# A nanobody against phosphoribosyl-ATP pyrophosphatase

The target was phosphoribosyl-ATP pyrophosphatase from Actinomycetes.

Target sequence: MSIPVTPREVTRVTPVSPSRGAVPGAIPPRRRPVRHVEFPVVKTFEQLYAELAEKAATRPEGSGTVAQLDAGVHAIGKKIVEEAAEVWMAAEYESDEAAAEEISQLLYHLQVMMVARGLTPDDVYRYL

Starting nanobody, numbered sequentially along the chain: EVQLVESGGGLVQAGGSLRLSCVASGINPELKFMAWYRQPPGNERDWVATILRDLTWYADSVKGRFTVSRDNAKNTLYLQMNSLEPEDTATYYCWDRVRNIWGQGTLVTVSS

Backbone model:
Amino acid sequence: MSIPVTPREVTRVTPVSPSRGAVPGAIPPRRRPVRHVEFPVVKTFEQLYAELAEKAATRPEGSGTVAQLDAGVHAIGKKIVEEAAEVWMAAEYESDEAAAEEISQLLYHLQVMMVARGLTPDDVYRYL
Amino acid sequence: EVQLVESGGGLVQAGGSLRLSCVASGINPELKFMAWYRQPPGNERDWVATILRDLTWYADSVKGRFTVSRDNAKNTLYLQMNSLEPEDTATYYCWDRVRNIWGQGTLVTVSS
């Protein structure tokens, strides 16, 4: 199958919400862009998962996620290892922004594996 | 290894209802990410509905008329089909997306 839904095309950093702890009123530092046309859509881990699960269910034409899922766990596993190496190299040698971008790619591929195995975020969270 | 067997198909008049079942058997037959597809006579297999945990998705042509559900204790996937139309005539298959296995199908014929 072809390359997945081009993780690089969706490499816009999807901020992973930091642990919010029990601090009342704490607001993520994420701010809307200065432009007023429309609020940007910032995906959380859960929102991305929901999008990927929907793609797995509806199988839209040209979806790289569907192609990866159809290729199977072995192929997805290889992508995870590749992205983990990219995270490591970015952390060692590149900017914070590049490292965050690679981390976002790794999270995407981990979610593709979760969908392939029928695992939800809650299935994973209970071991954290 | 897991096997899927569909049942509940048959002849029904337009406007009627049927409930299809898909029973999983074998070693560790837990249902996780399951779908219903149908193949009308002479046509390709079309997606009908999918279920993952409490999440469900439906093809536009069946929304509001069909309901997918499951009974984990019985390792059984269901498709409740209401307000059936002649266009719903097809062989219906269940698909286990995680294991990538299909059942043998059950024929539904909707007469006018």

All structures and binding outcomes described here were predicted by computation, and none was measured.

## Round 1: W57N

The first mutation, W57N, replaced a CDR2 tryptophan that lay against the target's helical residues A53, E54 and A57. The variant ranked far lower than its parent, the starting design, and was discarded. It could not be placed reliably on the target. Alanines leave a helix face flat and nonpolar, and a small, polar asparagine probably could not cover it as the broad indole had.

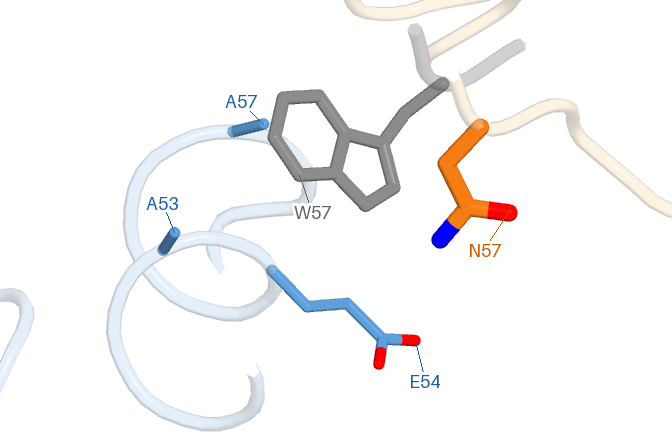
W57N beside target A53, E54 and A57, with the old side chain in gray, the new one in orange and target residues in blue. Only one of the repeated predictions is pictured each time, with dashes for its possible hydrogen bonds; the discussion ignores those that don't recur across predictions.

## Round 2: K32G

In CDR1, K32G removed a lysine that sat near the like charge of target R117. The mutation was computed to be unfavorable and was dropped. Glycine made no lasting contact with the target. Any relief from repulsion was apparently outweighed, perhaps by the lost side chain or a more flexible loop.

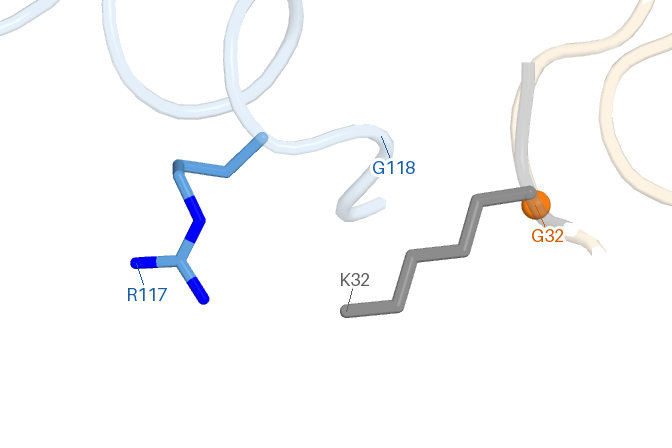
K32G with target R117 and G118.

## Round 3: F33W and R53A

F33W enlarged a CDR1 ring that rested on target A56 and V115. R53A shortened a CDR2 arginine that touched target T120 and formed a salt bridge with D123. Together they ranked far lower, and the parent was retained. No dependable binding arrangement emerged. Crowding by the tryptophan, loss of the salt bridge, or both could have been responsible.

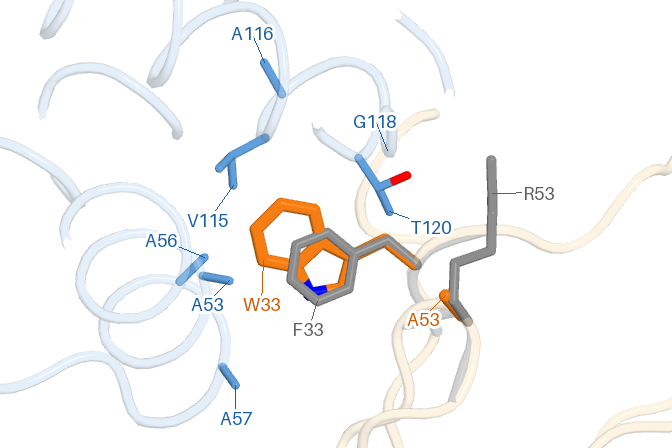
F33W and R53A, overlaid on the parent's pose, with target residues including A56, V115 and T120.

## Round 4: L52M and W57H

Both mutations fell in CDR2: L52M at a leucine touching target Y49 and G118, and W57H at the tryptophan covering target A53, E54 and A57. The pair was computed to be strongly unfavorable and was set aside. The variant's position on the target was uncertain. Histidine is smaller and more polar than tryptophan, so the result fitted round 1, although the methionine may also have contributed.

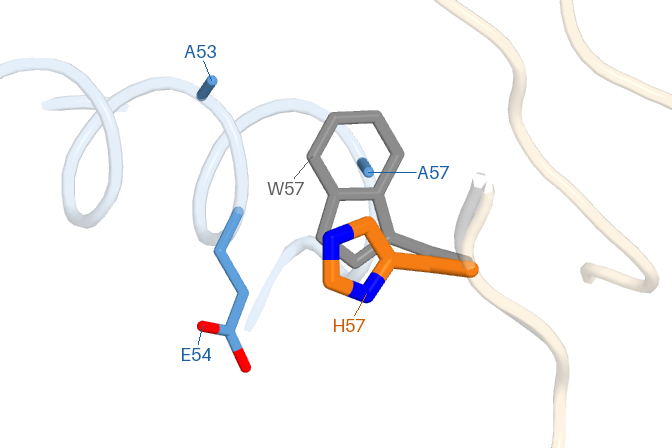
W57H, overlaid on the parent's pose, with target A53, E54 and A57.

## Round 5: K32H and W57I

K32H changed the lysine near target R117, while W57I put a branched aliphatic residue in place of the indole over target A53, E54 and A57. This variant ranked far below the parent, which stayed. Again, no trustworthy complex was predicted. Hydrophobicity without a broad ring may have been insufficient at binder position 57, but the effect of K32H could not be separated out.

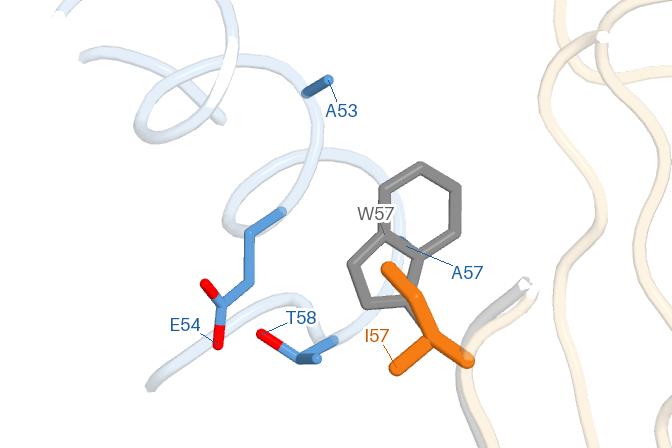
W57I, overlaid on the parent's pose, with target A53, E54, A57 and T58.

## Round 6: F33Y

F33Y added a hydroxyl to the CDR1 ring that lay against target A56 and V115. The change was computed to be highly unfavorable and was not kept. The model found no convincing placement for the variant. A hydroxyl pressed into a nonpolar patch needs both room and a hydrogen-bond partner, and it may have found neither.

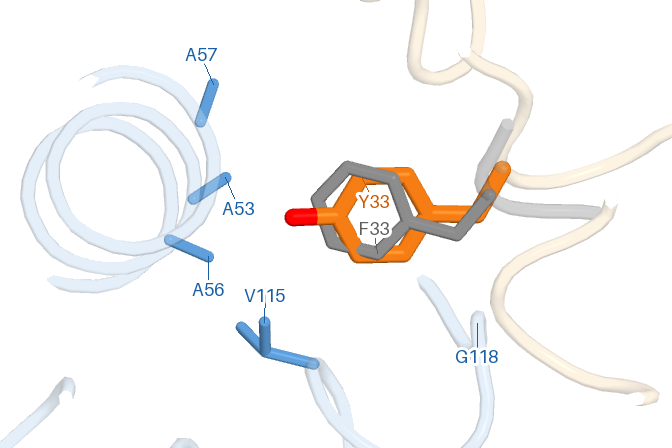
F33Y with target A53, A56, A57, V115 and G118.

## Round 7: F33I

F33I exchanged the same ring, over target A56 and V115, for a smaller, branched side chain. The result ranked far lower, leaving the parent in place. Isoleucine touched target V115 and G118 but no longer A56, the nanobody shifted, and its L52 lost contact with target G118. With tyrosine also disfavored, the site seemed to select for phenylalanine's flat shape as well as its nonpolar character.

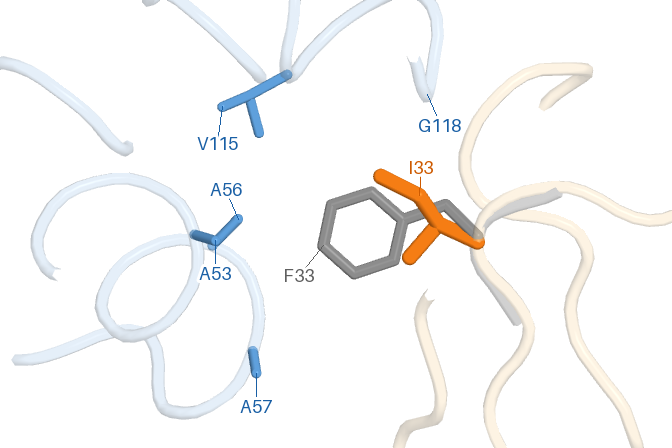
F33I with target A53, A56, A57, V115 and G118.

## Round 8: R97L

R97L altered a CDR3 arginine that touched target L69, formed a salt bridge with D70 and lay near the like charge of R59. It was computed to be very unfavorable and was discarded. No reliable pose was obtained. Leucine removed the repulsion, but it also left a wholly nonpolar group in what was probably a polar setting.

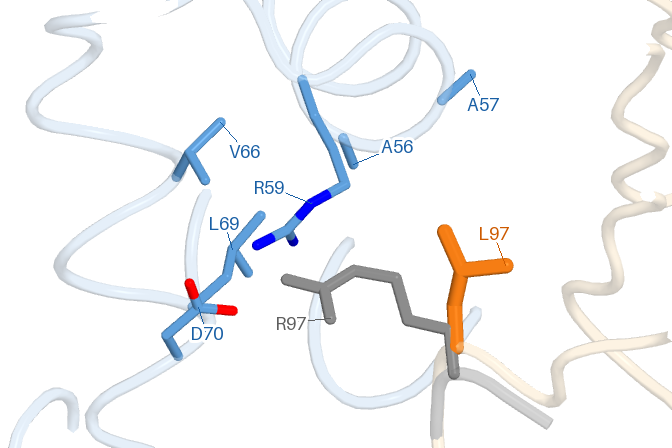
R97L with target residues including R59, L69 and D70.

## Round 9: L55M

L55M changed a CDR2 leucine that had no consistent contact with the target. The variant ranked higher and became the new parent. Methionine grazed target Y49, and elsewhere the nanobody's K32 gained contact with target G118. A longer, flexible thioether can reach and settle against an aromatic ring, which may have helped, though so light a contact was only a partial explanation.

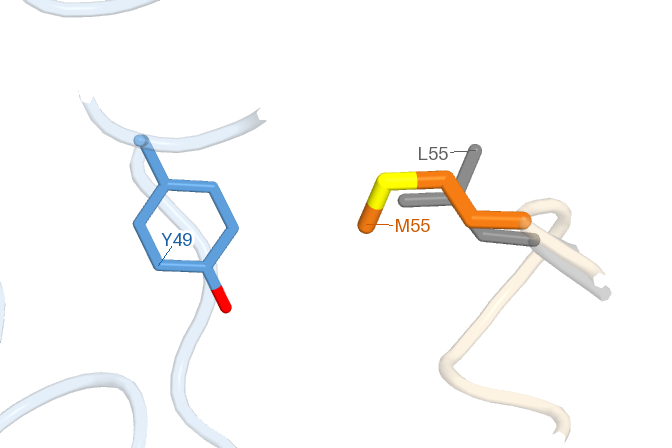
L55M with target Y49.

## Round 10: R97M

In the new parent, the nanobody's R97 touched target L69 and remained close to R59. R97M, which substituted a long, uncharged chain, ranked far lower and was dropped. Methionine lay against target A56 instead, while binder K32 lost target G118 and binder L52 lost target Y49. As with leucine, a nonpolar residue seemed poorly suited here, and it may have unsettled the other loops.

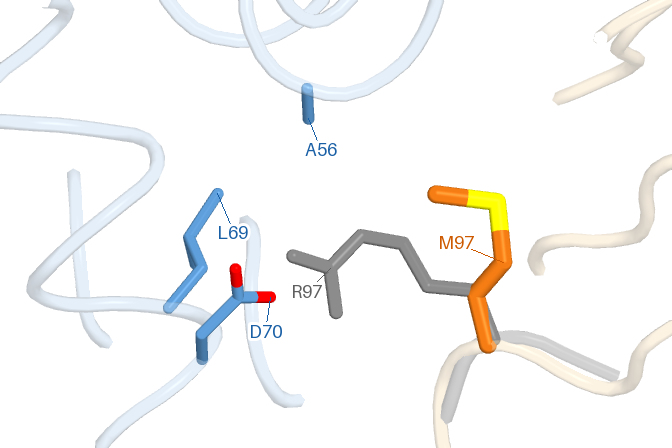
R97M with target A56, L69 and D70.

## Round 11: L52Q

L52Q introduced an amide where the CDR2 leucine met target Y49 and G118. This was computed to be unfavorable, so the parent stood. Glutamine only brushed target Y49, G118, L119 and T120, although binder F33 gained contact with target A53. Loose polar contacts were probably a poor exchange for leucine's closer hydrophobic fit.

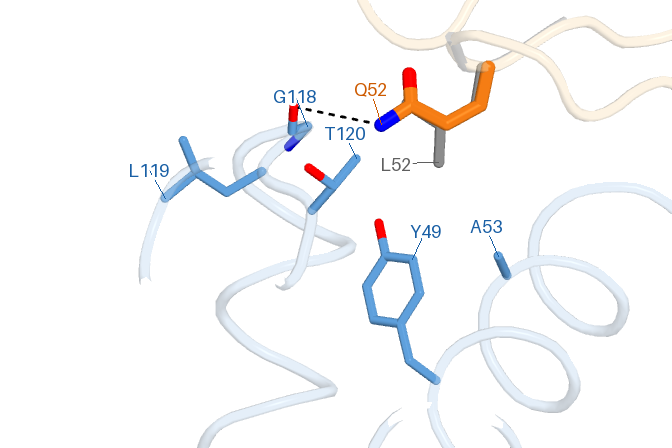
L52Q with target Y49, A53, G118, L119 and T120.

## Round 12: T50I

T50I enlarged a CDR2 threonine that rested against target A57. The variant ranked far below the parent and was not carried forward. Isoleucine still touched that alanine, binder F33 gained target A53 and A57, and binder Y37 formed a hydrogen bond to the A57 backbone. However, the nanobody's W47 and W57 both lost contact with target A57. The added bulk probably displaced the tryptophans, a cost the new contacts did not repay.

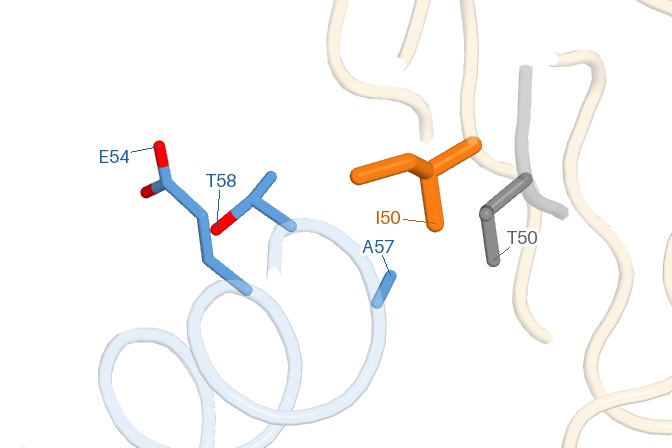
T50I with target E54, A57 and T58.

## Round 13: T50V

T50V kept roughly the shape of the threonine against target A57 but swapped its hydroxyl for a methyl. The mutation was computed to be unfavorable, though less so than T50I, and was dropped. Valine maintained the contact, yet binder W47 again lost target A57. Both replacements suggested that threonine's compact, hydroxyl-bearing side chain helped keep the neighboring tryptophan seated.

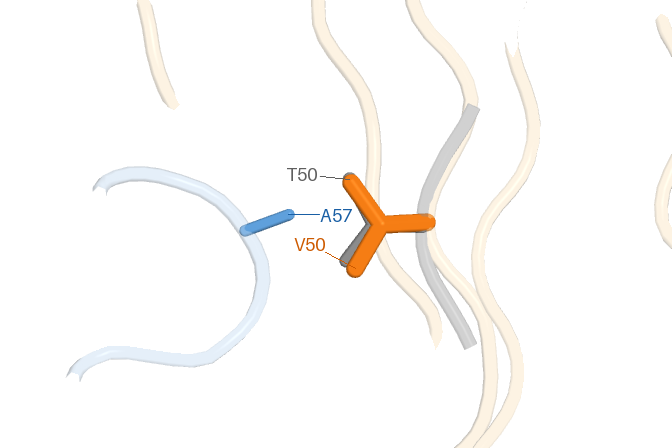
T50V with target A57.

## Round 14: P29A and K32R

In CDR1, P29A replaced a proline with no persistent target contact, and K32R replaced the lysine that touched target G118 near R117. The double mutant ranked higher and took over as the parent.

Alanine likewise stayed clear of the target. Arginine kept the G118 contact and donated a hydrogen bond to the backbone of target R117, despite their like charges. Binder R97 also gained a hydrogen bond to the backbone of target L69, while binder L52 lost target Y49. Guanidinium suits the exposed carbonyls at the end of a helix, making K32R a plausible contributor, but a change in the loop from P29A could not be excluded.

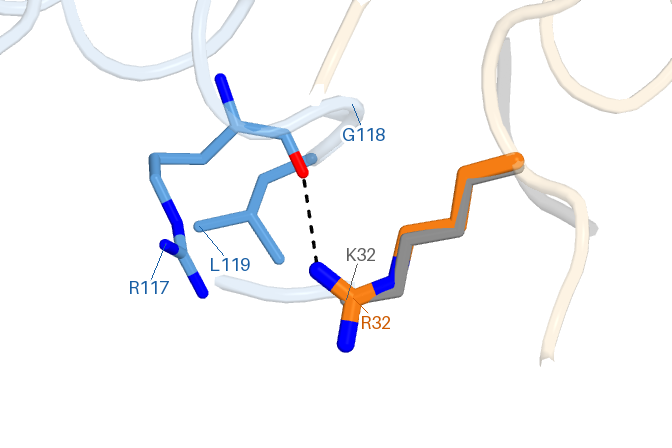
K32R with target R117, G118 and L119.

## Round 15: R32K and R97L

R32K restored lysine where arginine had touched target G118 and bonded to the R117 backbone. R97L replaced the arginine that engaged target L69 and D70 near R59. The combination was computed to be strongly unfavorable, and the parent was kept. Lysine retained only its proximity to the charge of target R117, and leucine merely skimmed target A56, although binder W95 gained closer contact with target R59. Either mutation could have hurt, and leucine had already been disfavored alone.

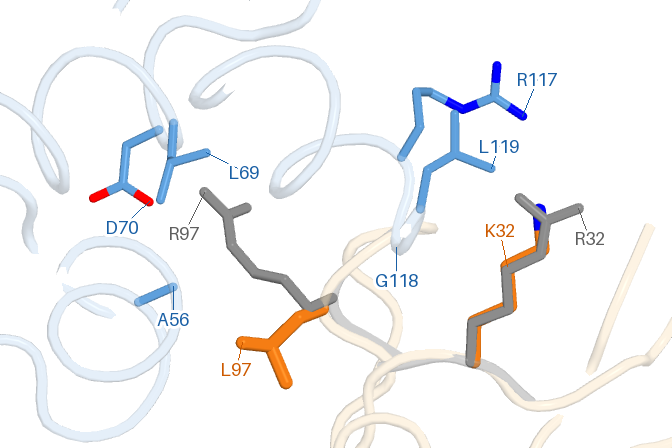
R32K and R97L with target A56, L69, D70, R117, G118 and L119.

## Round 16: L52Y and W95Q

L52Y enlarged the CDR2 leucine, now touching target A53 and G118, and W95Q removed a CDR3 indole in light contact with target R59. The variant ranked far lower and was discarded. Its placement on the target was unresolved. Tyrosine may have been too bulky, or the tryptophan may have supported CDR3, but the paired change could not distinguish these possibilities.

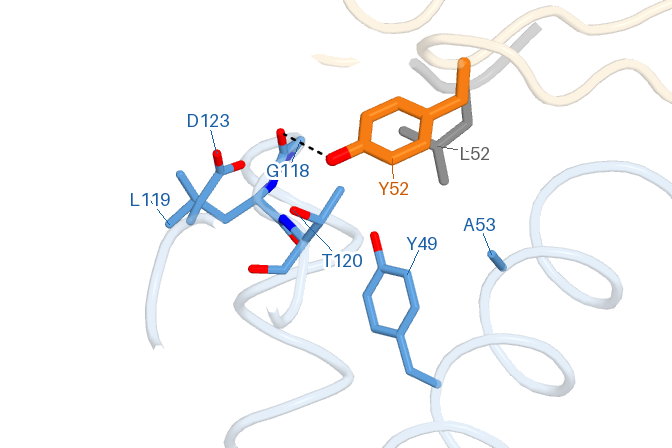
L52Y with target Y49, A53, G118, L119, T120 and D123.

## Round 17: R32K and R97F

R32K again replaced the arginine bonded to the target's R117 backbone, this time with R97F at the arginine engaging target L69 and D70. The pair was computed to be highly unfavorable and was not adopted. Phenylalanine lay against target A56, L69 and A116, but lysine lacked the R117 hydrogen bond, and binder R53 lost one to the backbone of target G118. The added nonpolar contact apparently did not offset the lost polar interactions, though neither mutation could be blamed alone.

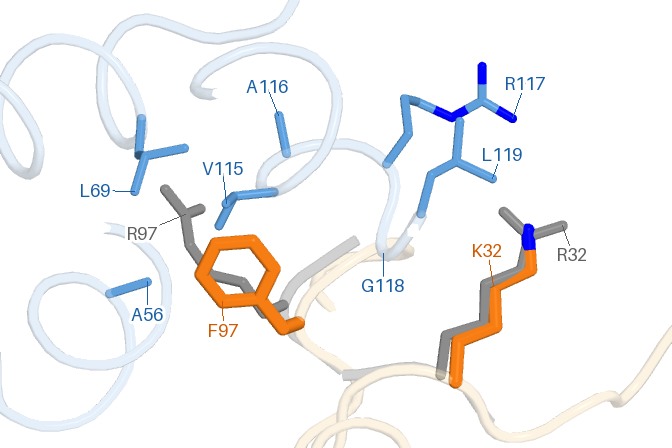
R32K and R97F with target residues including A56, L69, A116, R117 and G118.

## Round 18: R97Q

R97Q placed a neutral amide where arginine had touched target L69, bonded to its backbone, paired with D70 and approached R59. The variant ranked higher and became the parent.

Glutamine made only glancing contact with target A56. Binder W95 settled against target R59, while binder L52 lost target G118. The salt bridge was therefore dispensable in this model. Glutamine may have relieved repulsion from R59 while remaining polar, unlike leucine, methionine and phenylalanine. Those three, however, had all been tested with lysine at binder position 32, so the comparison was imperfect.

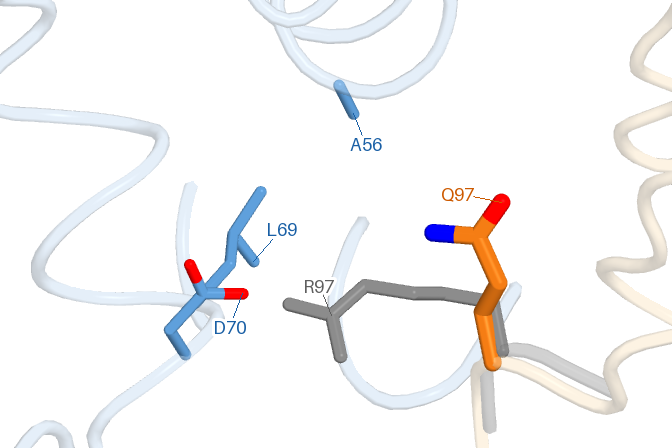
R97Q with target A56, L69 and D70.

## The final design

The best design came from round 18 and carried P29A, K32R, L55M and R97Q. It ranked far higher than the starting nanobody, and its interface was predicted with confidence.

Final sequence: EVQLVESGGGLVQAGGSLRLSCVASGINAELRFMAWYRQPPGNERDWVATILRDMTWYADSVKGRFTVSRDNAKNTLYLQMNSLEPEDTATYYCWDQVRNIWGQGTLVTVSS

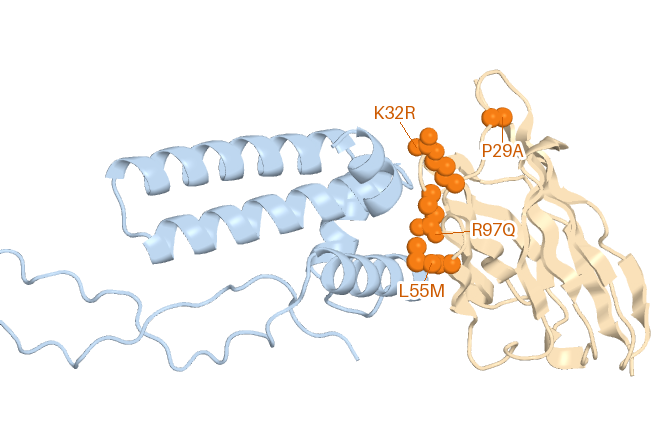
The final complex, with the target in pale blue, the nanobody in pale orange and the side chains that differ from the start as orange spheres.

## What the predictions favored

The predictions favored broad, nonpolar cover for the target's alanine-rich helix. Binder W57 lay over target A53, E54 and A57, and binder F33 fitted against target A56 and V115; every variant that replaced either ranked far lower. Framework W47 covered target A57 and T58, and threonine beside it at binder position 50 was preferred to valine or isoleucine. Methionine at binder position 55 reached target Y49 and A53 in the final model.

Around the target's loop at G118, the favored design used arginines. Binder R32 bonded to the backbone of target R117, while binder R53 bonded to the G118 backbone, touched T120 and paired with D123. Neither arginine was tested by a single mutation. In CDR3, W95 lay against target R59 and V98 against target R117, and neutral, polar glutamine was the preferred residue at position 97.

The predictions argued against shrinking binder W57, reshaping F33, adding bulk at position 50, or placing glycine at 32, glutamine at 52 or a hydrophobic residue at 97. New contacts tended to be a poor trade when they disturbed the aromatic cover or the backbone hydrogen bonds near target G118.